Engineer: The target is a rhamnose-binding lectin-like protein from Cyprinidae, possibly a single domain of it, and the binder is an antibody Fv.

Target sequence: MLVQKLSWIILLLFLCQHGAEAKRTVACEGKSLRLSCVWGLIKVIKANYGRTDRTTCTYGKPAHQTSNMRCFLGTSLHTMSIRCDGRKSCSVPAVNSVFSNPCVGTYKYLDVHYVCVKKDALRGNQIGASDSVHSDPVTVSKSTWK

Starting design: VH: QVQLVQSGAEVKKPGSSVKVSCKASGYTFTSYAIHWVRQAPGQGLEWMGWINPGDGDTQYNEKFKGRVTITADKSTSTAYMELSSLRSEDTAVYYCARFNRLDSYWGQGTTVTVSS VL: DIQMTQSPSSLSASVGDRVTITCKASQNIFDLLAWYQQKPGKAPKSLISSASILQSGVPSRFSGSGSGTDFTLTISSLQPEDFATYFCQQSFLLPYTFGQGTKVEIK

Predicted complex (target, then binder):
């Protein structure tokens, strides 16, 4: 009982020491992906607009649209970082006009991993590198971005 | 099949500028970021910046503070890195790279020598 | 900036040896770490992405492990072509930064 309570306390302190775990969120092609932090600011750490499995976003789709598991878009992280890093929340459409089409004929999804970090962790190059490249229905401005 | 071919070696005077090219082939140029990394003689690697060739967006290492400009020409599938106000400590090999989870490629490098 | 510290700075080993190189980040970088091999006069070659994902065409004797701040590159059985300098790189925060390198030399 006491030893187990102490082990649980040590695990909780360890998790607090290493910060929050990465969050994963997915939006199927045609929908918008929403990222948000209750505490801290968004830092996108991985992103892909495409397809890397046969199980995500497959409902109602024919097999030939969901069979390509090697659909990668190498600019996905950069696009998500520009739109979302340093913000409390962001919304990004999972569409070809935002990302480009990496795979014609494949039904795609936007798969993003992000963490919520303190403002100090985002100083310098993460904020303000390019302020006003995009405007979307969920408007993010320079003042909101920072 | 994927290749990144860089322009040839350059010898420059302090205070001048250099523009290194990186021609990409074997893949869709606008689908991957191009990174620039340099290596001074006997030193480690130093990241300079990246560009999204699809929309021209860039991010830079603040160390270079407005001396570096990275551009891309979609019509020729070529990325460029220009470094201005050259100093002797800018003597290095300059690389372009395309990083990816499974398939990453590096250019052959461009030696830039800055000397009086 | 995130400091990346490699250990050792150099090592001598024989063909067939198991070689271990470590990389320590000054703060949590999750699994956002890559490993590169570089031979004199050549461009770096990518070995490992995301701490443990082997790049296409890289021999299976190379492996990477770790997360958070402590990472390891392992060569299970050193081959003559593996004598080179190895670098780690973090891609969590800008500017991306590299370790100082580990030179692997023939004994």
């Amino acid at each position: 009982m006491l030893v187990q309570k102490l082990s649980w306390i040590i695990l909780l302190l360890f998790l607090c020491q290493h910060g929050a775990e990465a969050k994963r969120t997915v939006a199927c092609e045609g929908k918008s992906l929403r990222l948000s932090c209750v505490w801290g600011l968004i830092k996108v750490i991985k992103a892909n607009y495409g397809r890397t499995d046969r199980t995500t976003c497959t409902y109602g789709k024919p097999a030939h649209q969901t069979s390509n598991m090697r659909c990668f878009l190498g600019t996905s992280l950069h696009t998500m970082s520009i739109r979302c890093d340093g913000r409390k929340s962001c919304s990004v459409p999972a569409v070809n006009s935002v990302f480009s089409n990496p795979c014609v004929g494949t039904y795609k999804y936007l798969d993003v991993h992000y963490v919520c970090v303190k403002k100090d962790a985002l100083r310098g190059n993460q904020i303000g590198a390019s302020d006003s490249v995009h405007s979307d229905p969920v408007t993010v401005s320079k003042s909101t971005w920072k | 099949q994927v290749q990144l071919v860089q322009s040839g070696a350059e010898v420059k005077k302090p205070g001048s500028s250099v523009k290194v090219s990186c021609k990409a082939s074997g893949y869709t140029f606008t689908s991957y970021a191009i990174h620039w990394v340099r290596q001074a003689p006997g030193q480690g690697l130093e990241w300079m910046g990246w560009i999204n060739p699809g929309d021209g967006d860039t991010q830079y290492n603040e160390k270079f503070k407005g001396r570096v400009t990275i551009t891309a020409d979609k019509s020729t599938s070529t990325a460029y890195m220009e470094l201005s106000s050259l100093r002797s400590e800018d003597t290095a090999v300059y690389y372009c790279a395309r990083f990816n989870r499974l398939d990453s490629y590096w250019g052959q490098g461009t030696t830039v020598t800055v000397s009086s | 900036d995130i400091q990346m510290t490699q250990s050792p700075s150099s090592l001598s080993a024989s063909v067939g040896d198991r070689v271990t190189i470590t990389c320590k980040a000054s703060q949590n970088i999750f699994d956002l770490l890559a490993w590169y091999q570089q031979k004199p006069g050549k461009a770096p070659k990518s070995l490992i992405s995301s701490a443990s994902i082997l790049q296409s065409g890289v021999p299976s004797r190379f492996s990477g492990s770790g997360s958070g701040t402590d990472f390891t590159l392992t060569i299970s059985s050193l081959q003559p072509e593996d004598f080179a300098t190895y670098f780690c790189q973090q891609s969590f925060l800008l500017p991306y930064t590299f370790g100082q390198g580990t030179k692997v030399e023939i004994k």

How does the design sit?

Analyst: Every structure and outcome here is predicted by computation rather than measured. Numbering is sequential along each chain; H: and L: mark the heavy and light chains, and unprefixed residues belong to the target.

In CDR-H1, H:Ser31 forms backbone-to-backbone hydrogen bonds with Gly74 and Thr75, while in CDR-H2, H:Trp50 and H:Asn52 rest against His78. The light chain covers a patch of strands: L:Phe92 lies across Lys43, Ile45 and Val115, and L:Asp31 forms a salt bridge with Lys46.

Engineer: The first trial is H:Gln59 to Thr, in CDR-H2. What happens?

Analyst: The modelled interface deteriorates sharply. Glutamine packs against Ala129, whereas the threonine variant has no reliable placement on the target. A short, branched side chain may lack the necessary reach. The starting design remains the baseline, the best so far, on which each trial builds.

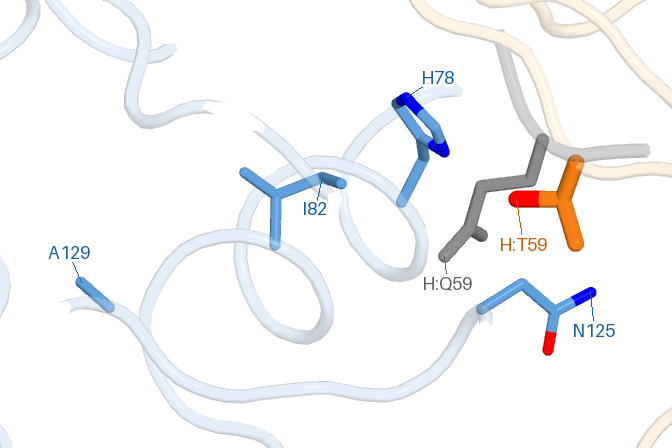
H:Gln59 to Thr near His78, Ile82 and Ala129, with the old side chain gray, the new one orange and target residues blue. In every panel, a dashed line is a polar contact in that particular model; the discussion ignores those that don't recur across predictions.

Engineer: What about L:Pro95 to Thr, in CDR-L3?

Analyst: The modelled interface deteriorates badly, so proline stays. It only grazes Asn125, yet with threonine the binding position becomes uncertain. That faint contact explains little; proline's ring may instead hold the loop in a useful shape.

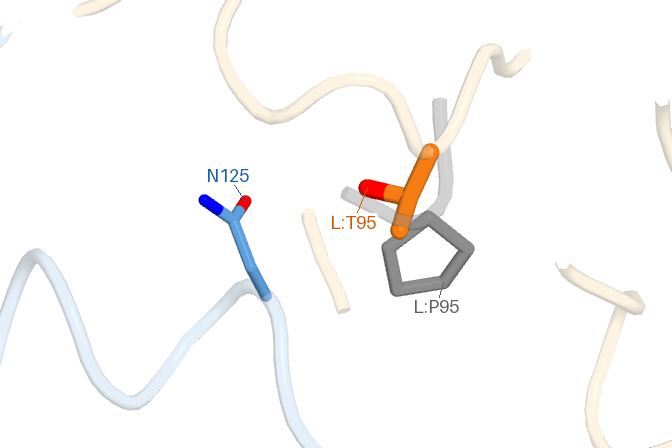
L:Pro95 to Thr beside Asn125.

Engineer: And L:Leu32 to Ile, in CDR-L1?

Analyst: This brings a large deterioration in the modelled interface and is dropped. Leucine nestles against Ile45 and Lys46, while isoleucine yields no dependable pose. Both are hydrophobic and equal in size, but isoleucine branches closer to the backbone, so shape probably matters.

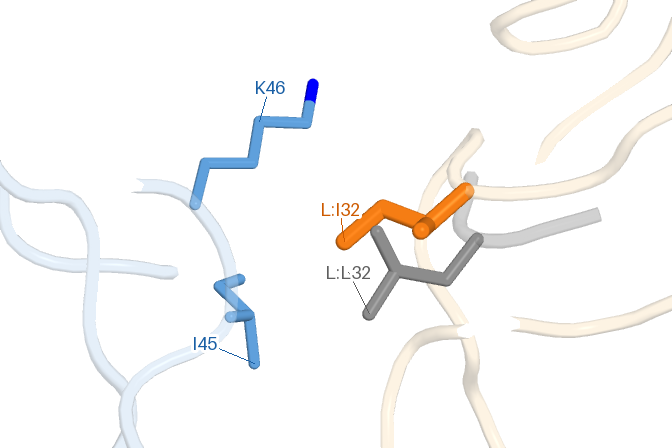
L:Leu32 to Ile by Ile45 and Lys46, with the variant laid onto the earlier pose.

Engineer: Next door, how does L:Asp31 to Trp fare?

Analyst: The modelled interface deteriorates steeply, and aspartate is kept. Its negative charge pairs with Lys46. Tryptophan cannot form that salt bridge, and no convincing arrangement emerges. Lost charge, added bulk or both could be responsible.

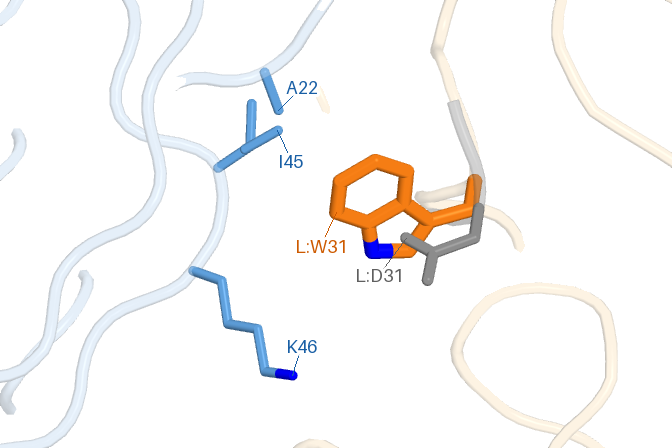
L:Asp31 to Trp near Ala22, Ile45 and Lys46.

Engineer: What comes of L:Phe30 to Ile together with L:Leu32 to Gln?

Analyst: Together they make the modelled interface deteriorate greatly, and neither is retained. Phenylalanine covers Val115 and leucine meets Ile45 and Lys46; the variant cannot be placed with confidence. A smaller side chain and a polar one may cover this hydrophobic patch poorly, though their effects cannot be separated.

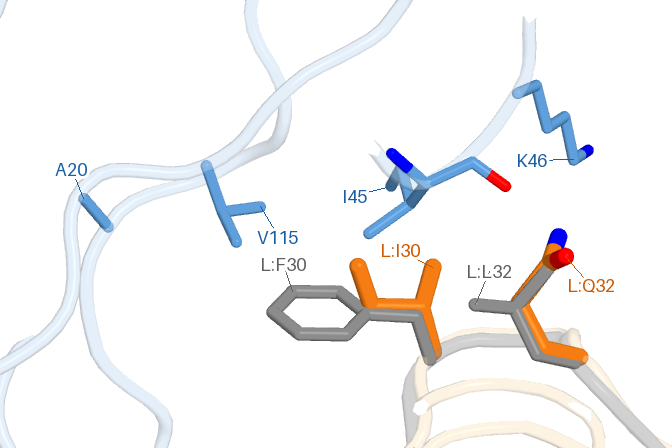
L:Phe30 to Ile and L:Leu32 to Gln near Ile45, Lys46 and Val115, with the variant laid onto the earlier pose.

Engineer: How about H:Tyr32 to Lys with L:Leu93 to Tyr?

Analyst: The modelled interface deteriorates heavily, leaving the baseline as it is. The original tyrosine lies against Gly74 and the leucine against Lys43, but the variant's contacts are too uncertain to describe. Either the lost ring in CDR-H1 or the extra bulk in CDR-L3 might be to blame.

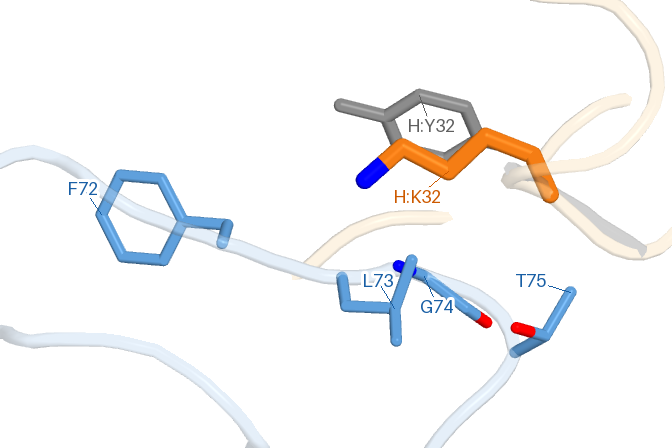
H:Tyr32 to Lys near Phe72, Leu73, Gly74 and Thr75, with the variant laid onto the earlier pose.

Engineer: In CDR-H2, what does H:Asn52 to Ile plus H:Gln59 to Tyr do?

Analyst: The modelled interface plainly deteriorates, and the pair is set aside. Asparagine sits against Thr75 and His78, and glutamine against Ala129; their replacements give no trustworthy pose. Both substitutions remove a polar amide, but this trial cannot say which matters.

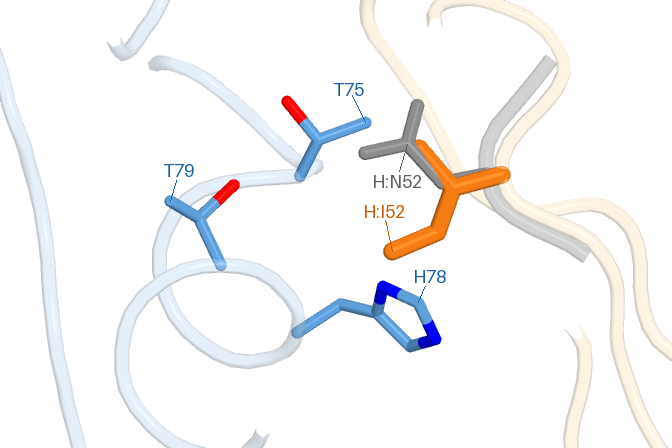
H:Asn52 to Ile near Thr75, His78 and Thr79, with the variant laid onto the earlier pose.

Engineer: What is the result of L:Leu94 to Arg, in CDR-L3?

Analyst: The modelled interface is essentially unchanged, so leucine stays. It packs against Asn125. In a shifted pose, arginine keeps that packing, hydrogen-bonds to Asn125 and forms a salt bridge with Asp131. The added bonds bring no net gain, perhaps because they replace interactions with water and restrain a flexible side chain.

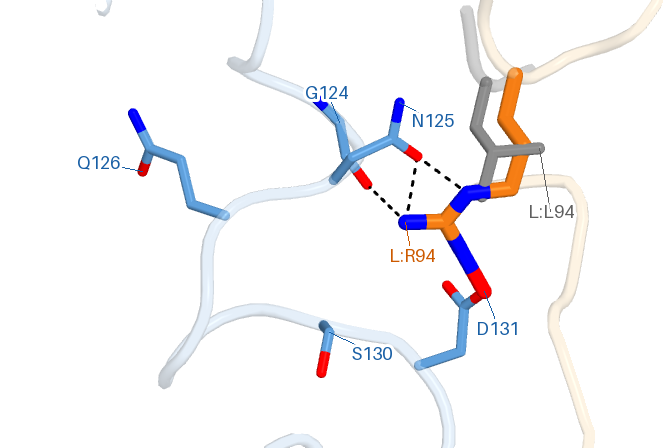
L:Leu94 to Arg near Asn125, Gln126 and Asp131.

Engineer: And H:Thr30 to Ile with H:Thr58 to Val?

Analyst: The modelled interface improves, and both substitutions enter the baseline. Position 30, in CDR-H1, only brushes Thr75 before and after. In CDR-H2, threonine skims His78 and Ala129, and valine just His78. These contacts hardly explain the gain, but the pose shifts and H:Asp57 acquires a backbone hydrogen bond to His78. The benefit may therefore be indirect, and neither substitution can be credited alone.

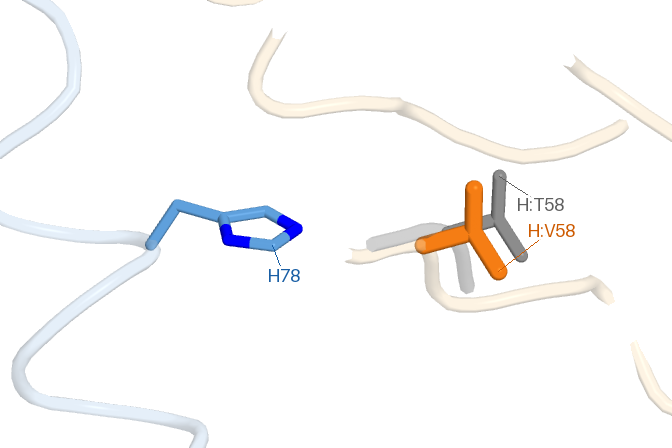
H:Thr58 to Val beside His78.

Engineer: On that baseline, what does H:Ser31 to Asn do?

Analyst: It improves the modelled interface and is carried forward. Asparagine preserves serine's backbone hydrogen bonds with Gly74 and Thr75 and, as the pose adjusts, adds packing against Leu73. The larger side chain seems to reach more surface without disturbing the backbone pairing.

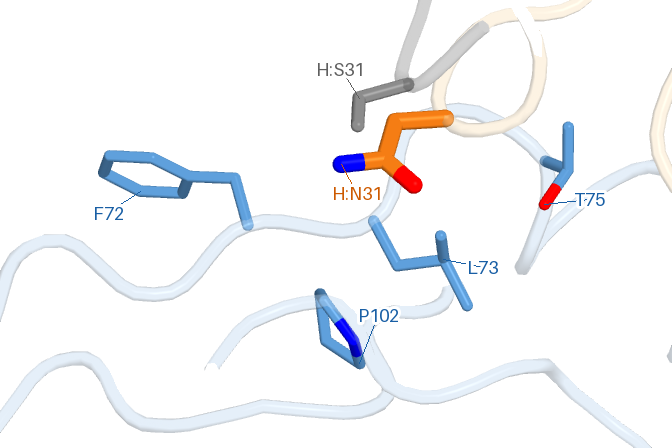
H:Ser31 to Asn near Phe72, Leu73, Thr75 and Pro102.

Engineer: Back in CDR-L1, what about L:Leu32 to Phe?

Analyst: A large deterioration of the modelled interface follows, so leucine remains. Its packing on Ile45 and Lys46 gives way to an uncertain pose. Taken with the isoleucine result, this suggests that the site needs leucine's particular shape as well as a hydrophobic side chain.

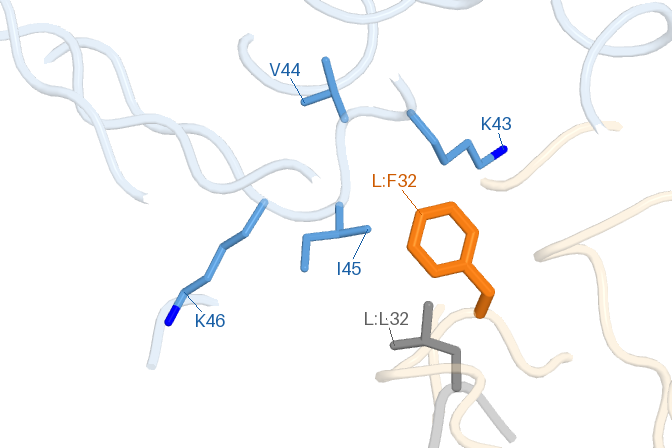
L:Leu32 to Phe near Lys43, Val44, Ile45 and Lys46.

Engineer: How does H:Tyr32 to Arg turn out?

Analyst: The modelled interface deteriorates severely, and tyrosine is kept. It lies against Gly74, whereas the arginine variant finds no dependable position. Glycine leaves the backbone exposed, which may suit a flat ring better than a flexible, positively charged chain. The earlier lysine variant fits that reading, although it carries a second substitution.

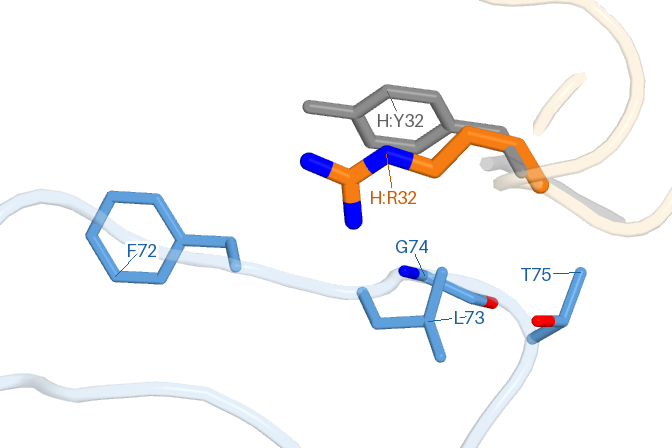
H:Tyr32 to Arg near Phe72, Leu73, Gly74 and Thr75, with the variant laid onto the earlier pose.

Engineer: What happens with H:Asp55 to Thr and L:Leu93 to Arg?

Analyst: The modelled interface clearly deteriorates, and neither is adopted. In the baseline, the CDR-H2 aspartate grazes Lys142, and leucine packs on Lys43 and Ala121. The variant sits in a different pose, with threonine brushing Gly74 and arginine packing on and hydrogen-bonding to Ser97. Arginine might be repelled by Lys43, but its effect is not isolated.

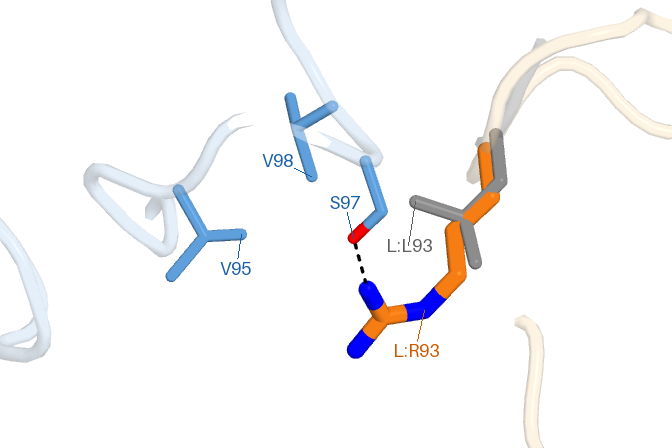
L:Leu93 to Arg near Val95, Ser97 and Val98, with the old binder laid onto the new pose.

Engineer: And H:Asp57 to Ile, in CDR-H2?

Analyst: Here the modelled interface improves, and isoleucine joins the baseline. Aspartate makes a backbone hydrogen bond to His78 and packs on Ile82. With a shift in pose, isoleucine keeps both and also packs against His78 and Lys142. A hydrophobic side chain probably suits Ile82 and the carbon stretch of Lys142 better than a carboxylate does.

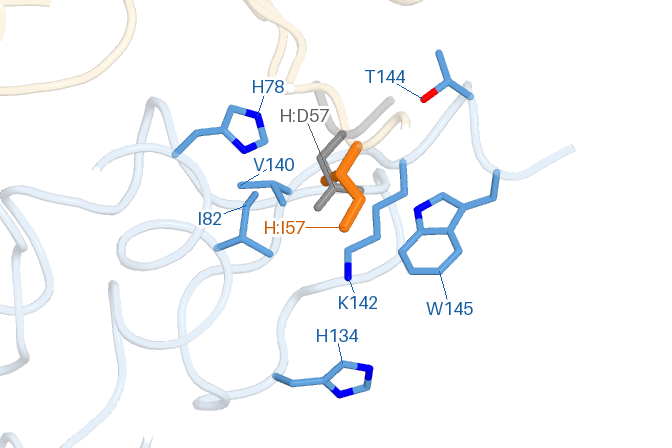
H:Asp57 to Ile near His78, Ile82, Val140 and Lys142.

Engineer: In the same loop, what about H:Gly56 to Tyr with H:Gln59 to Tyr?

Analyst: The modelled interface deteriorates by a wide margin, so both are discarded. Glycine has no steady contact, and its replacement merely skims Val140. Glutamine, now resting on Ile82, gives way to a tyrosine against Ile127. The pose shifts and hydrogen bonds disappear between H:Ala33 and Gly74, H:Asn52 and Thr79, and L:Phe92 and Lys43. The added bulk may displace both chains, though either ring could be responsible.

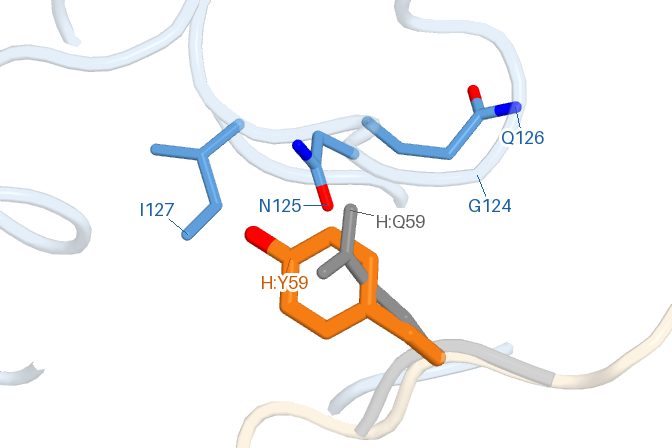
H:Gln59 to Tyr near Asn125, Gln126 and Ile127, with the old binder laid onto the new pose.

Engineer: What does H:Asn31 to Val with H:Asn52 to Gly give?

Analyst: The modelled interface deteriorates substantially, and both asparagines stay. Valine retains the Leu73 packing and the backbone bonds with Gly74 and Thr75, but loses a hydrogen bond that H:Asn31 now makes to Ser100. Glycine makes a backbone hydrogen bond to His78 but gives up the packing on Thr75 and His78 and the bond to Thr79. H:Ala33 also loses its backbone bond with Gly74. The amides appear to support a shared network, though their contributions are not separated.

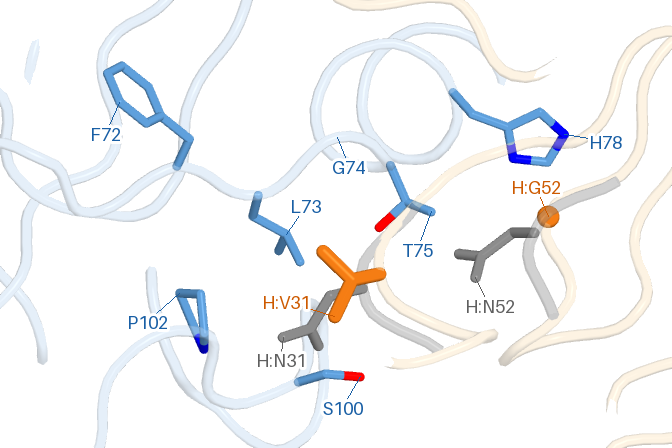
H:Asn31 to Val and H:Asn52 to Gly near Leu73, Gly74, Thr75, His78 and Ser100.

Engineer: Which design is best overall?

Analyst: The one combining H:Thr30 to Ile, H:Ser31 to Asn, H:Asp57 to Ile and H:Thr58 to Val, with the light chain unchanged. Its modelled interface improves greatly on the start and is predicted with confidence, although real binding is unknown.

Final design: VH: QVQLVQSGAEVKKPGSSVKVSCKASGYTFINYAIHWVRQAPGQGLEWMGWINPGDGIVQYNEKFKGRVTITADKSTSTAYMELSSLRSEDTAVYYCARFNRLDSYWGQGTTVTVSS VL: DIQMTQSPSSLSASVGDRVTITCKASQNIFDLLAWYQQKPGKAPKSLISSASILQSGVPSRFSGSGSGTDFTLTISSLQPEDFATYFCQQSFLLPYTFGQGTKVEIK

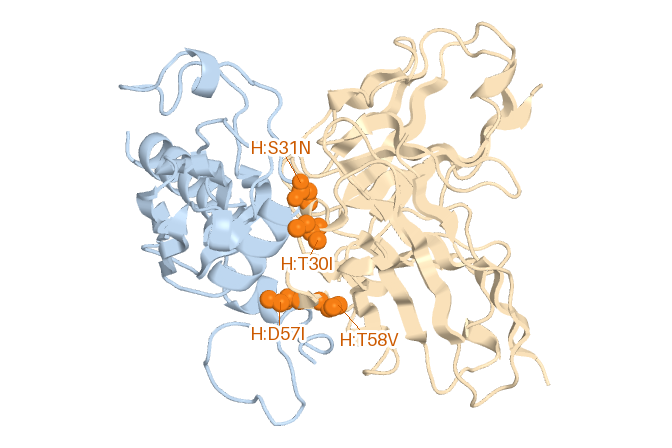
The whole final complex, with the target pale blue, the binder pale orange and side chains that differ from the start as orange spheres.

Engineer: So what does this target want from a binder?

Analyst: The predictions favor CDR-H1 pairing with the backbone of Gly74 and Thr75, supported by H:Asn31 and the ring of H:Tyr32. Around His78, Thr79 and Ile82, they favor aromatic H:Trp50, polar H:Asn52 and H:Gln59, and hydrophobic H:Ile57. The strand patch suits hydrophobic L:Phe30, L:Leu32, L:Phe92 and L:Leu93, with acidic L:Asp31 facing Lys46.

They argue against reshaping L:Leu32, putting a positive charge at H:Tyr32, shortening H:Gln59 to threonine, or trading L:Asp31 for tryptophan or L:Pro95 for threonine. Paired substitutions also caution against tyrosines in CDR-H2. Overall, they favor extra packing that leaves the existing backbone hydrogen bonds intact.